Q: The target is isoform 4 of inositol hexakisphosphate and diphosphoinositol-pentakisphosphate kinase 1, with this sequence: MWSLTANEDESTTAHFFLGAGDEGLGTCGIGMRTEESDSELLEDEEDEVPPEPQIIVGICAMTKKSKSKPMTQILERLCRFDYLTVVILGEDVILNEPVENWPSCHCLISFHSKGFPLDKAVAYSKLRNPFLINDLAMQYYIQDRREVYRILQEEGIDLPRYAVLNRDPACPEECSLIEGEDQVEVNGAVFPKPFVEKPVSAEDHNVYIYYPSSAGGGSQRLFRKIGSRSSVYSPESSVRKTGSYIYEEFMPTDGTDVKVMVDAEI

The starting binder is a nanobody: QVQLVEYGGGSVQAGGYLRLSCVASGSIFNIYRTGWYRQAPGKERELVASISSIDFTRYADSVKGRFTISRDNAKNTVYLQMNSLKPEDTAVYYCAALTARGGRYDYWGQGTQVTVSS

Structure prediction before any mutation:
């Protein structure tokens, strides 16, 4: 059995805007009441306890996200307000039910993660028009490194020179990749080794750095170990042959910026 | 469209215990929170305990540490375990359900009497 009543240290007002991070003690855009003073005349007339008007806060996320420690802490803080009732739209409901059958809510907290049906969540938001605590439309863009790079260019932020290799799984030979010993040519753009190969999915942390033959060749393969990032050297010098990737020039430094360039998962 | 039925009321000596059950039927998937309320003669109805669909519980200060609310989804039942009963706990106990559309406890049981003797 799971309970939110075990922690008395979290009596502070919860922050309702979750998209960009914790902004402190802000009042959200819903008409929450934290004091009793406005209802003093009605208190003297009570001959039965009326149901409080409850603001329904719906949580729309895959089970791993909705049951996570950060989410549990948010939910515990929300549930301290006696005028809020939190409901979780179950993973089986969001995957298998049409949005017309999803439970109603007044406010929606929704986060994308692997397997989340973002299109259905957007359709639900248009159908029921709940107050959106976090931006659903932006979640499309941050899943795709191609869109992240496009957005950063539009905002005038400097990026390494890059090219996108889109590989159609049905027609994998219809891609413009020419691989040499110490370079690749992607869509006519040449990238000498060392260069970086990033999967187009921002959720795929398997980023490879390919070394020139003059530096011993092979590749450094980055990956996400549980709760951390790590890497391993491979003698494999050939680029990956399946999937779609961003190829970008390696911005050399004294070793510290390699981690920063690889960890920039915008 | 939700029906609630309370069970388990009765008479007990002070220091005793009782377990109340609230069985829900009908459109039970619409229940977001179930509450136990009580009303003593001449007094206002008060919240005793509530449990949400995410198992978040609330207790009145007068019963905290003595009463426990729990839910069994397989039986569509919410329980109130009442320990260390006092004469002040004597009341009619009601089960109530909150649904999404009104944000209010729109469904109530008929109530069950609990009497605690000195």
């Amino acid at each position: 059995m799971w309970s939110l009543t075990a922690n008395e240290d979290e009596s502070t007002t919860a922050h309702f805007f979750l998209g960009a991070g914790d902004e402190g003690l802000g009042t959200c855009g819903i008409g929450m009441r934290t004091e009793e003073s406005d209802s003093e005349l009605l208190e003297d007339e009570e001959d039965e306890v009326p149901p409080e008007p409850q603001i329904i806060v719906g949580i729309c996320a895959m089970t791993k996200k909705s049951k996570s420690k950060p989410m549990t802490q948010i939910l515990e803080r929300l549930c301290r307000f006696d005028y809020l009732t939190v409901v979780i739209l179950g993973e089986d409901v969001i995957l298998n039910e049409p949005v017309e059958n999803w439970p109603s809510c007044h406010c929606l907290i929704s986060f994308h993660s692997k397997g989340f049906p973002l299109d259905k969540a957007v359709a639900y938001s248009k159908l029921r028009n709940p107050f959106l605590i976090n931006d659903l439309a932006m979640q499309y863009y941050i899943q795709d490194r191609r869109e992240v790079y496009r957005i950063l260019q539009e905002e005038g932020i400097d990026l390494p020179r890059y090219a996108v290799l889109n590989r159609d799984p049905a027609c994998p030979e219809e891609c413009s990749l020419i691989e040499g010993e110490d370079q690749v040519e992607v869509n006519g753009a040449v990238f000498p080794k060392p260069f970086v190969e990033k999967p187009v999915s921002a959720e795929d942390h398997n980023v490879y750095i390919y070394y020139p033959s003059s530096a011993g060749g092979g590749s450094q393969r980055l990956f996400r170990k549980i709760g951390s990032r790590s890497s391993v050297y491979s003698p494999e010098s050939s680029v990956r042959k399946t999937g779609s990737y961003i190829y970008e020039e390696f911005m050399p430094t004294d070793g510290t910026d390699v981690k920063v360039m690889v960890d920039a998962e915008i | 469209q939700v029906q609630l039925v309370e069970y388990g009321g009765g008479s007990v000596q002070a220091g005793g215990y009782l377990r109340l059950s609230c069985v829900a039927s009908g459109s039970i998937f619409n229940i977001y929170r179930t509450g136990w309320y009580r009303q003593a003669p001449g007094k206002e109805r008060e919240l005793v305990a509530s449990i949400s669909s995410i198992d978040f519980t609330r207790y009145a200060d007068s019963v905290k540490g003595r009463f426990t609310i729990s839910r069994d989804n397989a039986k569509n039942t919410v329980y109130l375990q009442m320990n260390s009963l006092k004469p002040e706990d004597t009341a009619v106990y009601y089960c109530a359900a909150l649904t999404a559309r009104g944000g209010r406890y729109d469904y109530w049981g008929q109530g069950t009497q609990v009497t605690v003797s000195s």

Where does it sit?

A: On target strands containing Ile56 and Leu84 to Ile88, flanked by helical Cys79 and by loops including Pro51 to Gln54 and Pro103 to His106. Numbering is sequential along each chain, not by an antibody scheme. None of these binders has been made or tested, so every structure and outcome is a prediction.

Q: One candidate combines Y32F in CDR1, D55N in CDR2 and Y105V in CDR3. How does it compare with the start?

A: It underperforms badly in silico, with no reliable pose. Binder Tyr32 lies against target Ile56, Val87 and Pro103 and hydrogen-bonds to the Ser104 backbone, which phenylalanine cannot do. The other two positions have no steady contact, but the swaps cannot be judged separately. The start remains the template, the best design so far.

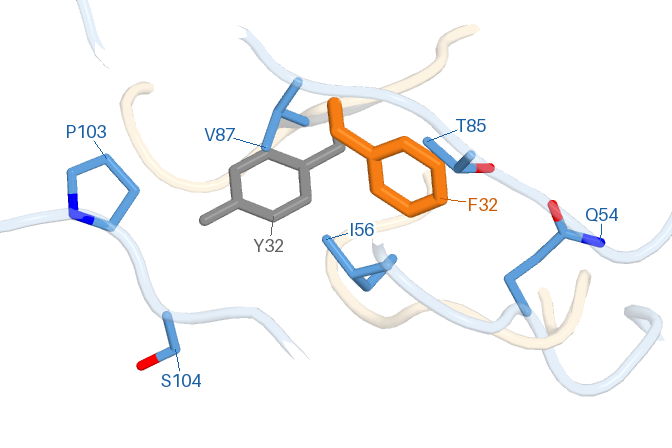
Y32F laid onto the template's pose near target Ile56, Val87, Pro103 and Ser104, with the old side chain gray, the new one orange and the target's residues blue. Throughout, dashed lines are the polar contacts of just the one model drawn; the text goes by what most predictions agree on, which may be fewer bonds.

Q: What about S53I, in CDR2?

A: The calculation strongly disfavors it. Binder Ser53 only grazes target Val86 and Val87, and with isoleucine no dependable pose emerges. Hydrophobic neighbors might seem to invite a hydrophobic residue, but there may be too little room for a branched one.

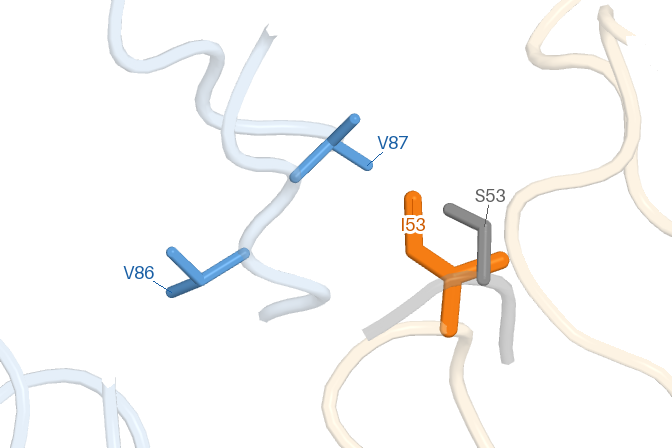
S53I beside target Val86 and Val87.

Q: And R104H, in CDR3?

A: It comes out about level, so the template stands. Binder Arg104 brushes target Glu52, while histidine brushes Pro51 and Pro53. The pose shifts, and binder Arg58 gains hydrogen bonds to target Gln54 and the Phe81 and Asp82 backbones, with no net predicted benefit.

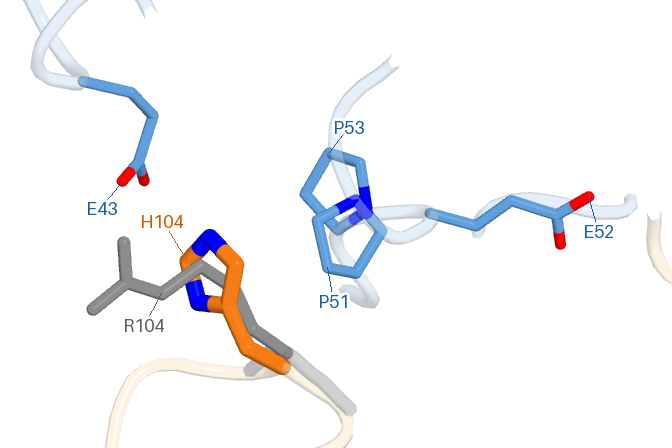
R104H with target Pro51, Glu52 and Pro53.

Q: How does R58K in CDR2 fare with G103A and Y105G in CDR3?

A: This candidate underperforms by a wide margin in silico and has no trustworthy pose. In the template, binder Arg58 rests on target Asp82, Gly103 makes a backbone-to-backbone hydrogen bond with target Gln54, and Tyr105 has no steady partner. Lysine keeps the charge but offers fewer hydrogen-bond donors, and the other swaps alter loop flexibility. Any could be responsible.

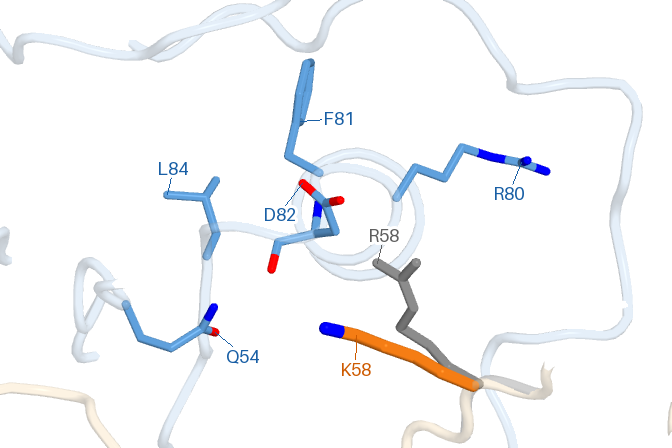
R58K laid onto the template's pose, near target Gln54, Phe81, Asp82 and Leu84.

Q: What does Y32N do in CDR1?

A: It is heavily disfavored by the calculation, and the binder cannot be placed with confidence. Asparagine is short and polar, probably a poor substitute for a ring lying on target Ile56, Val87 and Pro103.

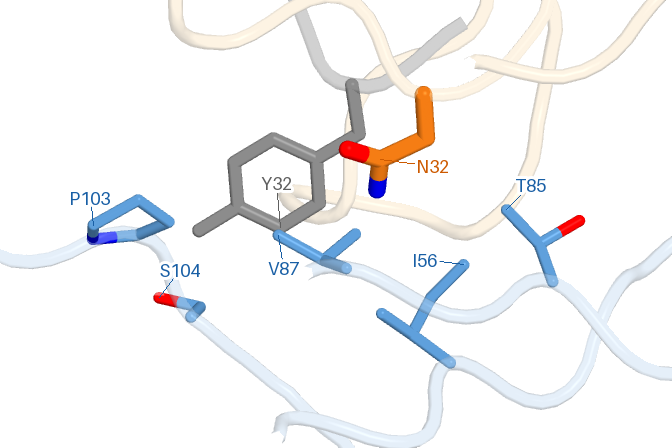
Y32N near target Ile56, Val87, Pro103 and Ser104.

Q: And I54F, in CDR2?

A: In silico it underperforms severely, giving no convincing pose. Binder Ile54 nestles against target Val86 and Ile88. Phenylalanine is hydrophobic too, so its larger, flat shape is the likely trouble.

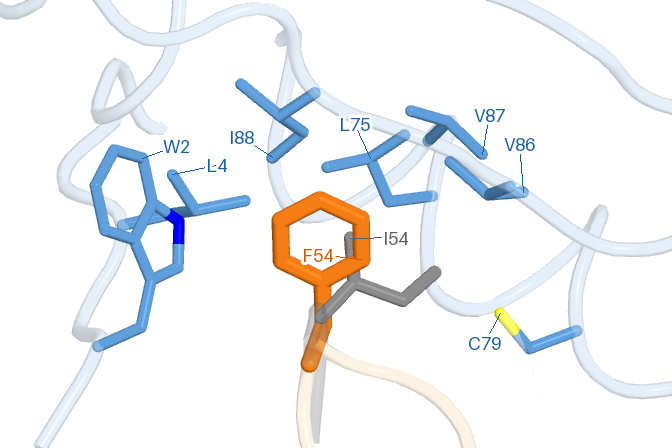
I54F among target Cys79, Val86, Val87 and Ile88.

Q: What about Y32P, in CDR1?

A: The calculation strongly favors it, and it becomes the template. Proline keeps contact with target Ile56 and Val87 but gives up Pro103 and the hydrogen bond to Ser104. The pose shifts, and the backbone of binder Arg101 gains a hydrogen bond to target His106. Tyrosine's hydroxyl is evidently dispensable. Proline may stiffen CDR1 in a useful shape while still offering a nonpolar surface, which asparagine would not.

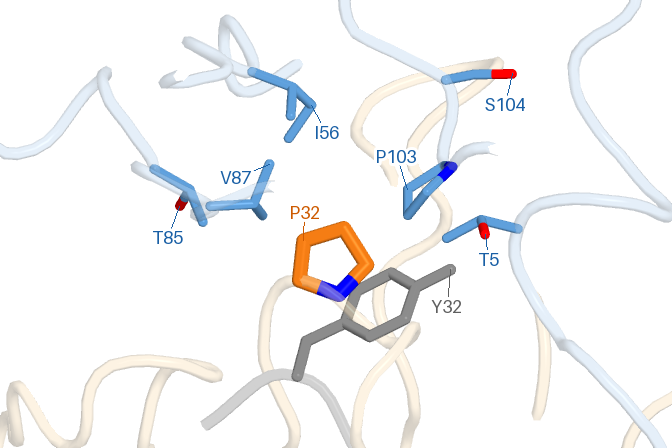
Y32P near target Ile56, Val87, Pro103 and Ser104.

Q: On that template, how does A100I in CDR3 do?

A: It underperforms sharply in silico, with no credible pose. Binder Ala100 sits against target Ser104, and its backbone hydrogen-bonds to His106. A bulky side chain could prevent that close approach.

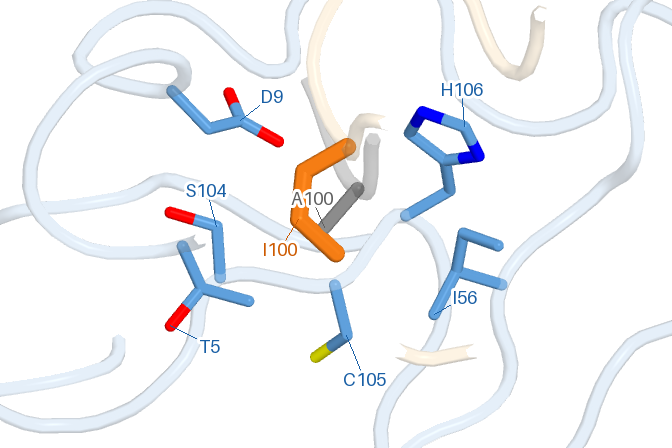
A100I laid onto the template's pose, near target Ile56, Ser104 and His106.

Q: What if CDR3 takes A100G, R101K and G103L together?

A: The combination is disfavored by the calculation. Binder Gly100 only skims the target, Lys101 loses steady contact, and both backbone hydrogen bonds to target His106 disappear. Binder Leu103 keeps the backbone bond to target Gln54 and adds packing on Pro53 and His106. In the shifted pose, binder Leu98 also reaches target Ile56 and Thr85, but the new packing apparently does not repay the losses.

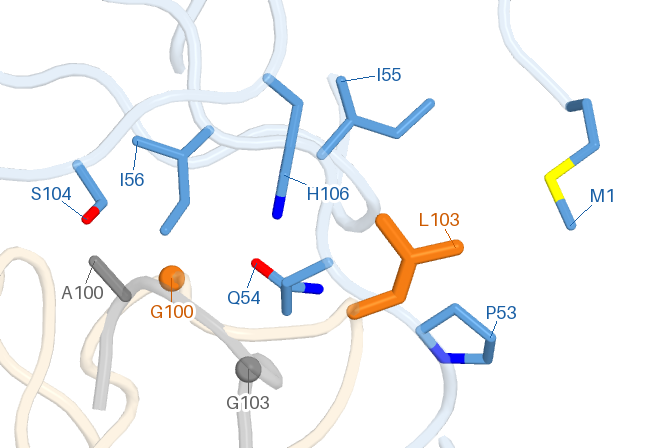
G103L and A100G near target Pro53, Gln54, Ser104 and His106.

Q: And I28F, I54F and R101Q, one in each CDR?

A: They underperform greatly in silico, leaving no reliable pose. Binder Ile28 has no steady contact, and Arg101 bonds to target His106 through its backbone. I54F, facing target Val86 and Ile88, is the main suspect because it is so costly alone on the earlier template.

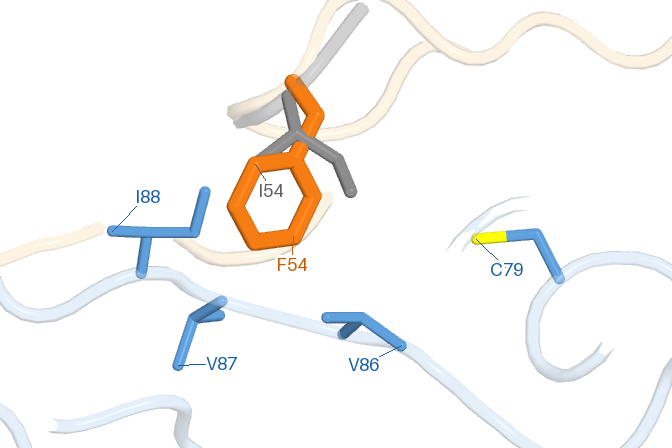
I54F laid onto the template's pose, by target Cys79, Val86, Val87 and Ile88.

Q: How about N30T in CDR1 with G103T and R104V in CDR3?

A: The calculation disfavors this candidate. Binder Thr30 touches target Pro103 as asparagine does, and Thr103 keeps the backbone bond to target Gln54 while adding packing. However, binder Arg104 forms a salt bridge with target Glu52 in this template, and valine cannot. The pose also shifts, breaking the bond from binder Arg101 to target His106. These polar losses may outweigh the added packing.

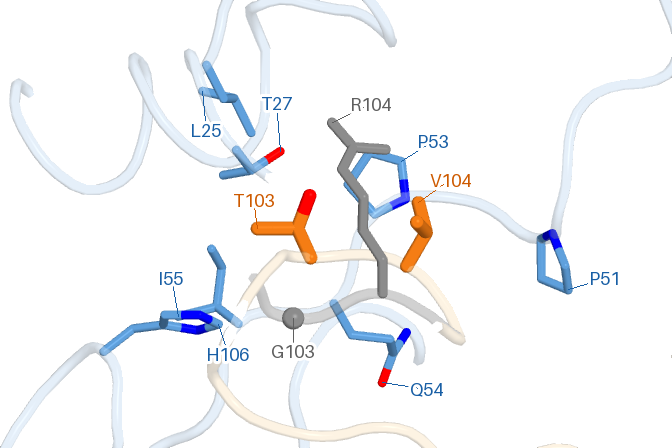
G103T and R104V near target Pro51, Pro53 and Gln54, with the old binder laid onto the new pose.

Q: What comes of S27P and N30Y in CDR1, plus A100G in CDR3?

A: Together they underperform in silico. Binder position 27 has no steady contact either way, and Tyr30 adds target Val93 to its contact with Pro103. Binder Gly100 keeps the backbone bond to target His106 but loses alanine's packing on Ser104. The missing methyl may matter, though the pose shifts and no swap is isolated.

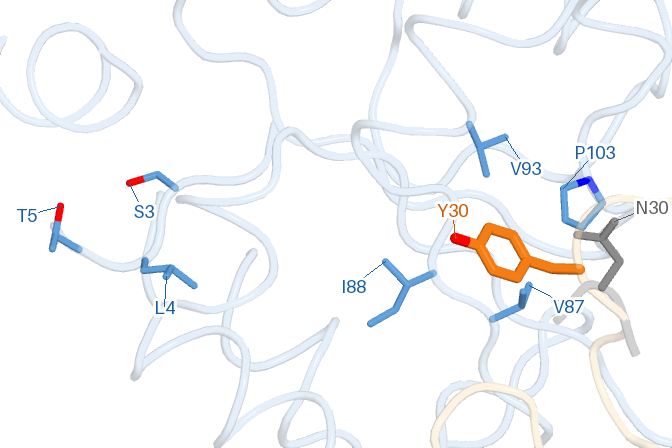
N30Y near target Val87, Val93 and Pro103.

Q: And N30W, F56S and R101V, across the three CDRs?

A: This set is favored by the calculation, and all three swaps enter the template. Binder Trp30 spreads over target Val87, Leu89 and Pro103, a nonpolar patch suited to a broad ring, where asparagine reaches only Pro103. Binder Ser56 keeps phenylalanine's contact with target Cys79 but loses Glu76, and Val101 preserves the backbone bond to target His106. The pose shifts, bringing binder Leu98 onto target Thr85. Tryptophan is a plausible contributor, but the credit belongs to the set.

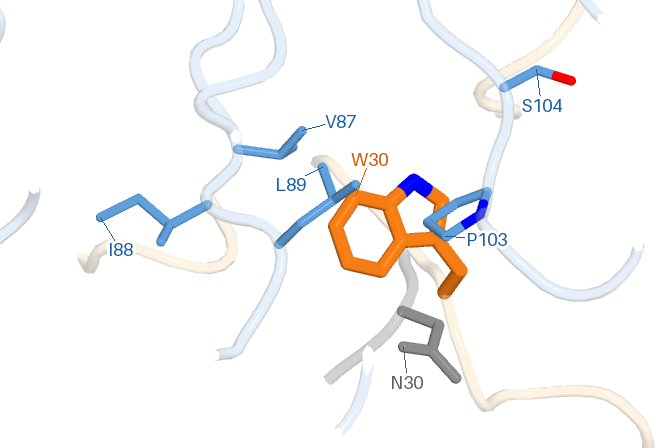
N30W by target Val87, Leu89 and Pro103, with the old binder laid onto the new pose.

Q: What does T99D do in CDR3?

A: It outperforms the template in silico and is carried forward. Binder Thr99 grazes target Ile56, whereas aspartate has no steady contact. The pose shifts, and binder Arg104 gains packing on target Glu52. The contacts do not really explain the gain, which may come indirectly through loop shape.

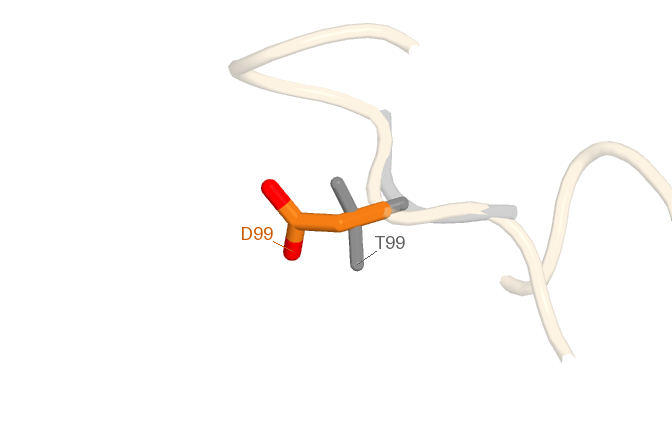
T99D, with no target residue close enough to be drawn.

Q: What about S53N, in CDR2?

A: It is disfavored by the calculation. Where serine only brushes target Val86 and Val87, asparagine presses on Val87 and hydrogen-bonds to the Ile88 backbone, and the pose shifts. Those new contacts do not account for the drop. As with isoleucine, a larger residue may nudge the binder out of its preferred position.

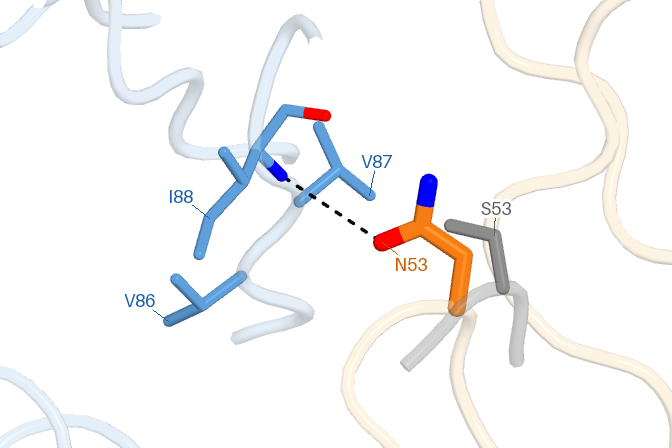
S53N beside target Val86, Val87 and Ile88.

Q: And S53H in CDR2 with V101I and G102P in CDR3?

A: The candidate underperforms drastically in silico and finds no dependable pose. Histidine again enlarges binder position 53 beside target Val86 and Val87. Proline restricts the backbone where binder Gly102 skims target Pro53 and His106, right next to Val101's bond to His106. Crowding, loop distortion or both could be involved.

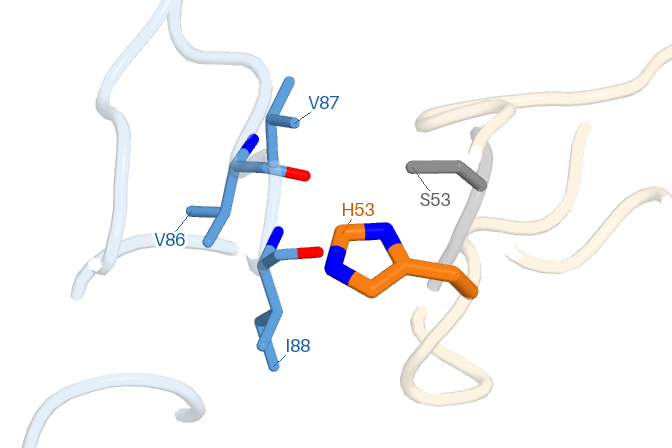
S53H beside target Val86, Val87 and Ile88.

Q: How do P32T in CDR1, I54Y in CDR2 and L98Q in CDR3 fare?

A: The calculation strongly disfavors them, and no pose is trustworthy. All three disturb the binder's packing: Pro32 on target Ile56, Ile54 on target Val86 and Ile88, and Leu98 on target Gln54. Tyrosine at 54 recalls the poorly tolerated phenylalanine, but the blame cannot be divided.

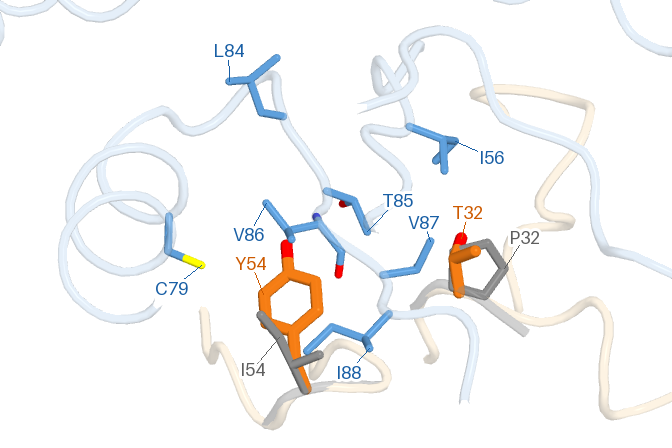
I54Y and P32T laid onto the template's pose, near target Ile56, Val86 and Ile88.

Q: Which design is best overall?

A: The one carrying N30W, Y32P, F56S, T99D and R101V. It far outperforms the start in silico, and its interface is predicted with confidence. Its sequence is: QVQLVEYGGGSVQAGGYLRLSCVASGSIFWIPRTGWYRQAPGKERELVASISSIDSTRYADSVKGRFTISRDNAKNTVYLQMNSLKPEDTAVYYCAALDAVGGRYDYWGQGTQVTVSS

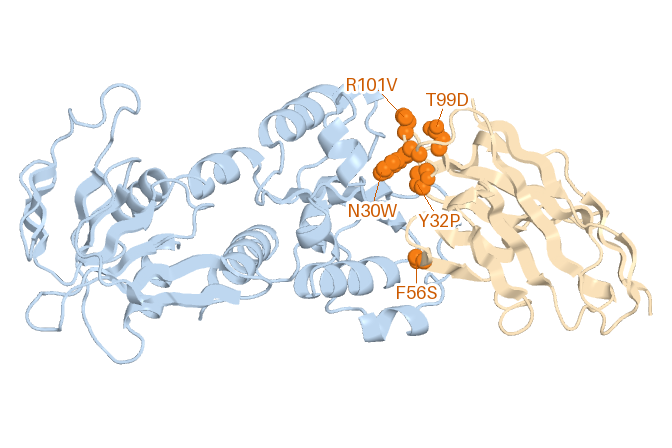
The whole final complex, with the target pale blue, the binder pale orange and the side chains that differ from the start as orange spheres.

Q: So what does this target want from a binder?

A: The predictions favor closely fitted nonpolar groups over the target's strands, surrounded by hydrogen bonds. In CDR1, binder Pro32 on target Ile56 gives the largest gain. Binder Trp30 covers target Val87, Leu89 and Pro103, though it is favored only as part of a set. Binder Phe29 meets target Val93, and Arg33 hydrogen-bonds to target Thr85.

In CDR2, they favor a small serine at 53 and an aliphatic isoleucine at 54, the latter against target Val86 and Ile88. Binder Arg58 supplies hydrogen bonds to target Gln54 and the backbones of Phe81, Asp82 and Leu84.

CDR3 holds on largely through its backbone: binder Ala100 and Val101 bond to target His106, Gly103 to target Gln54, and Tyr105 to target Glu52. Binder Leu98 lies on target Gln54, and Arg104 on target Glu52 and Pro53. Aspartate is favored at binder position 99 despite having no steady contact.

On the binder, the predictions argue against larger residues at 53 or 100, aromatic rings at 54 and asparagine at 32. Replacing Gly103 also fares poorly, though it is only tried alongside other swaps. Added contacts alone are a poor guide, since several candidates gain them and still underperform in silico.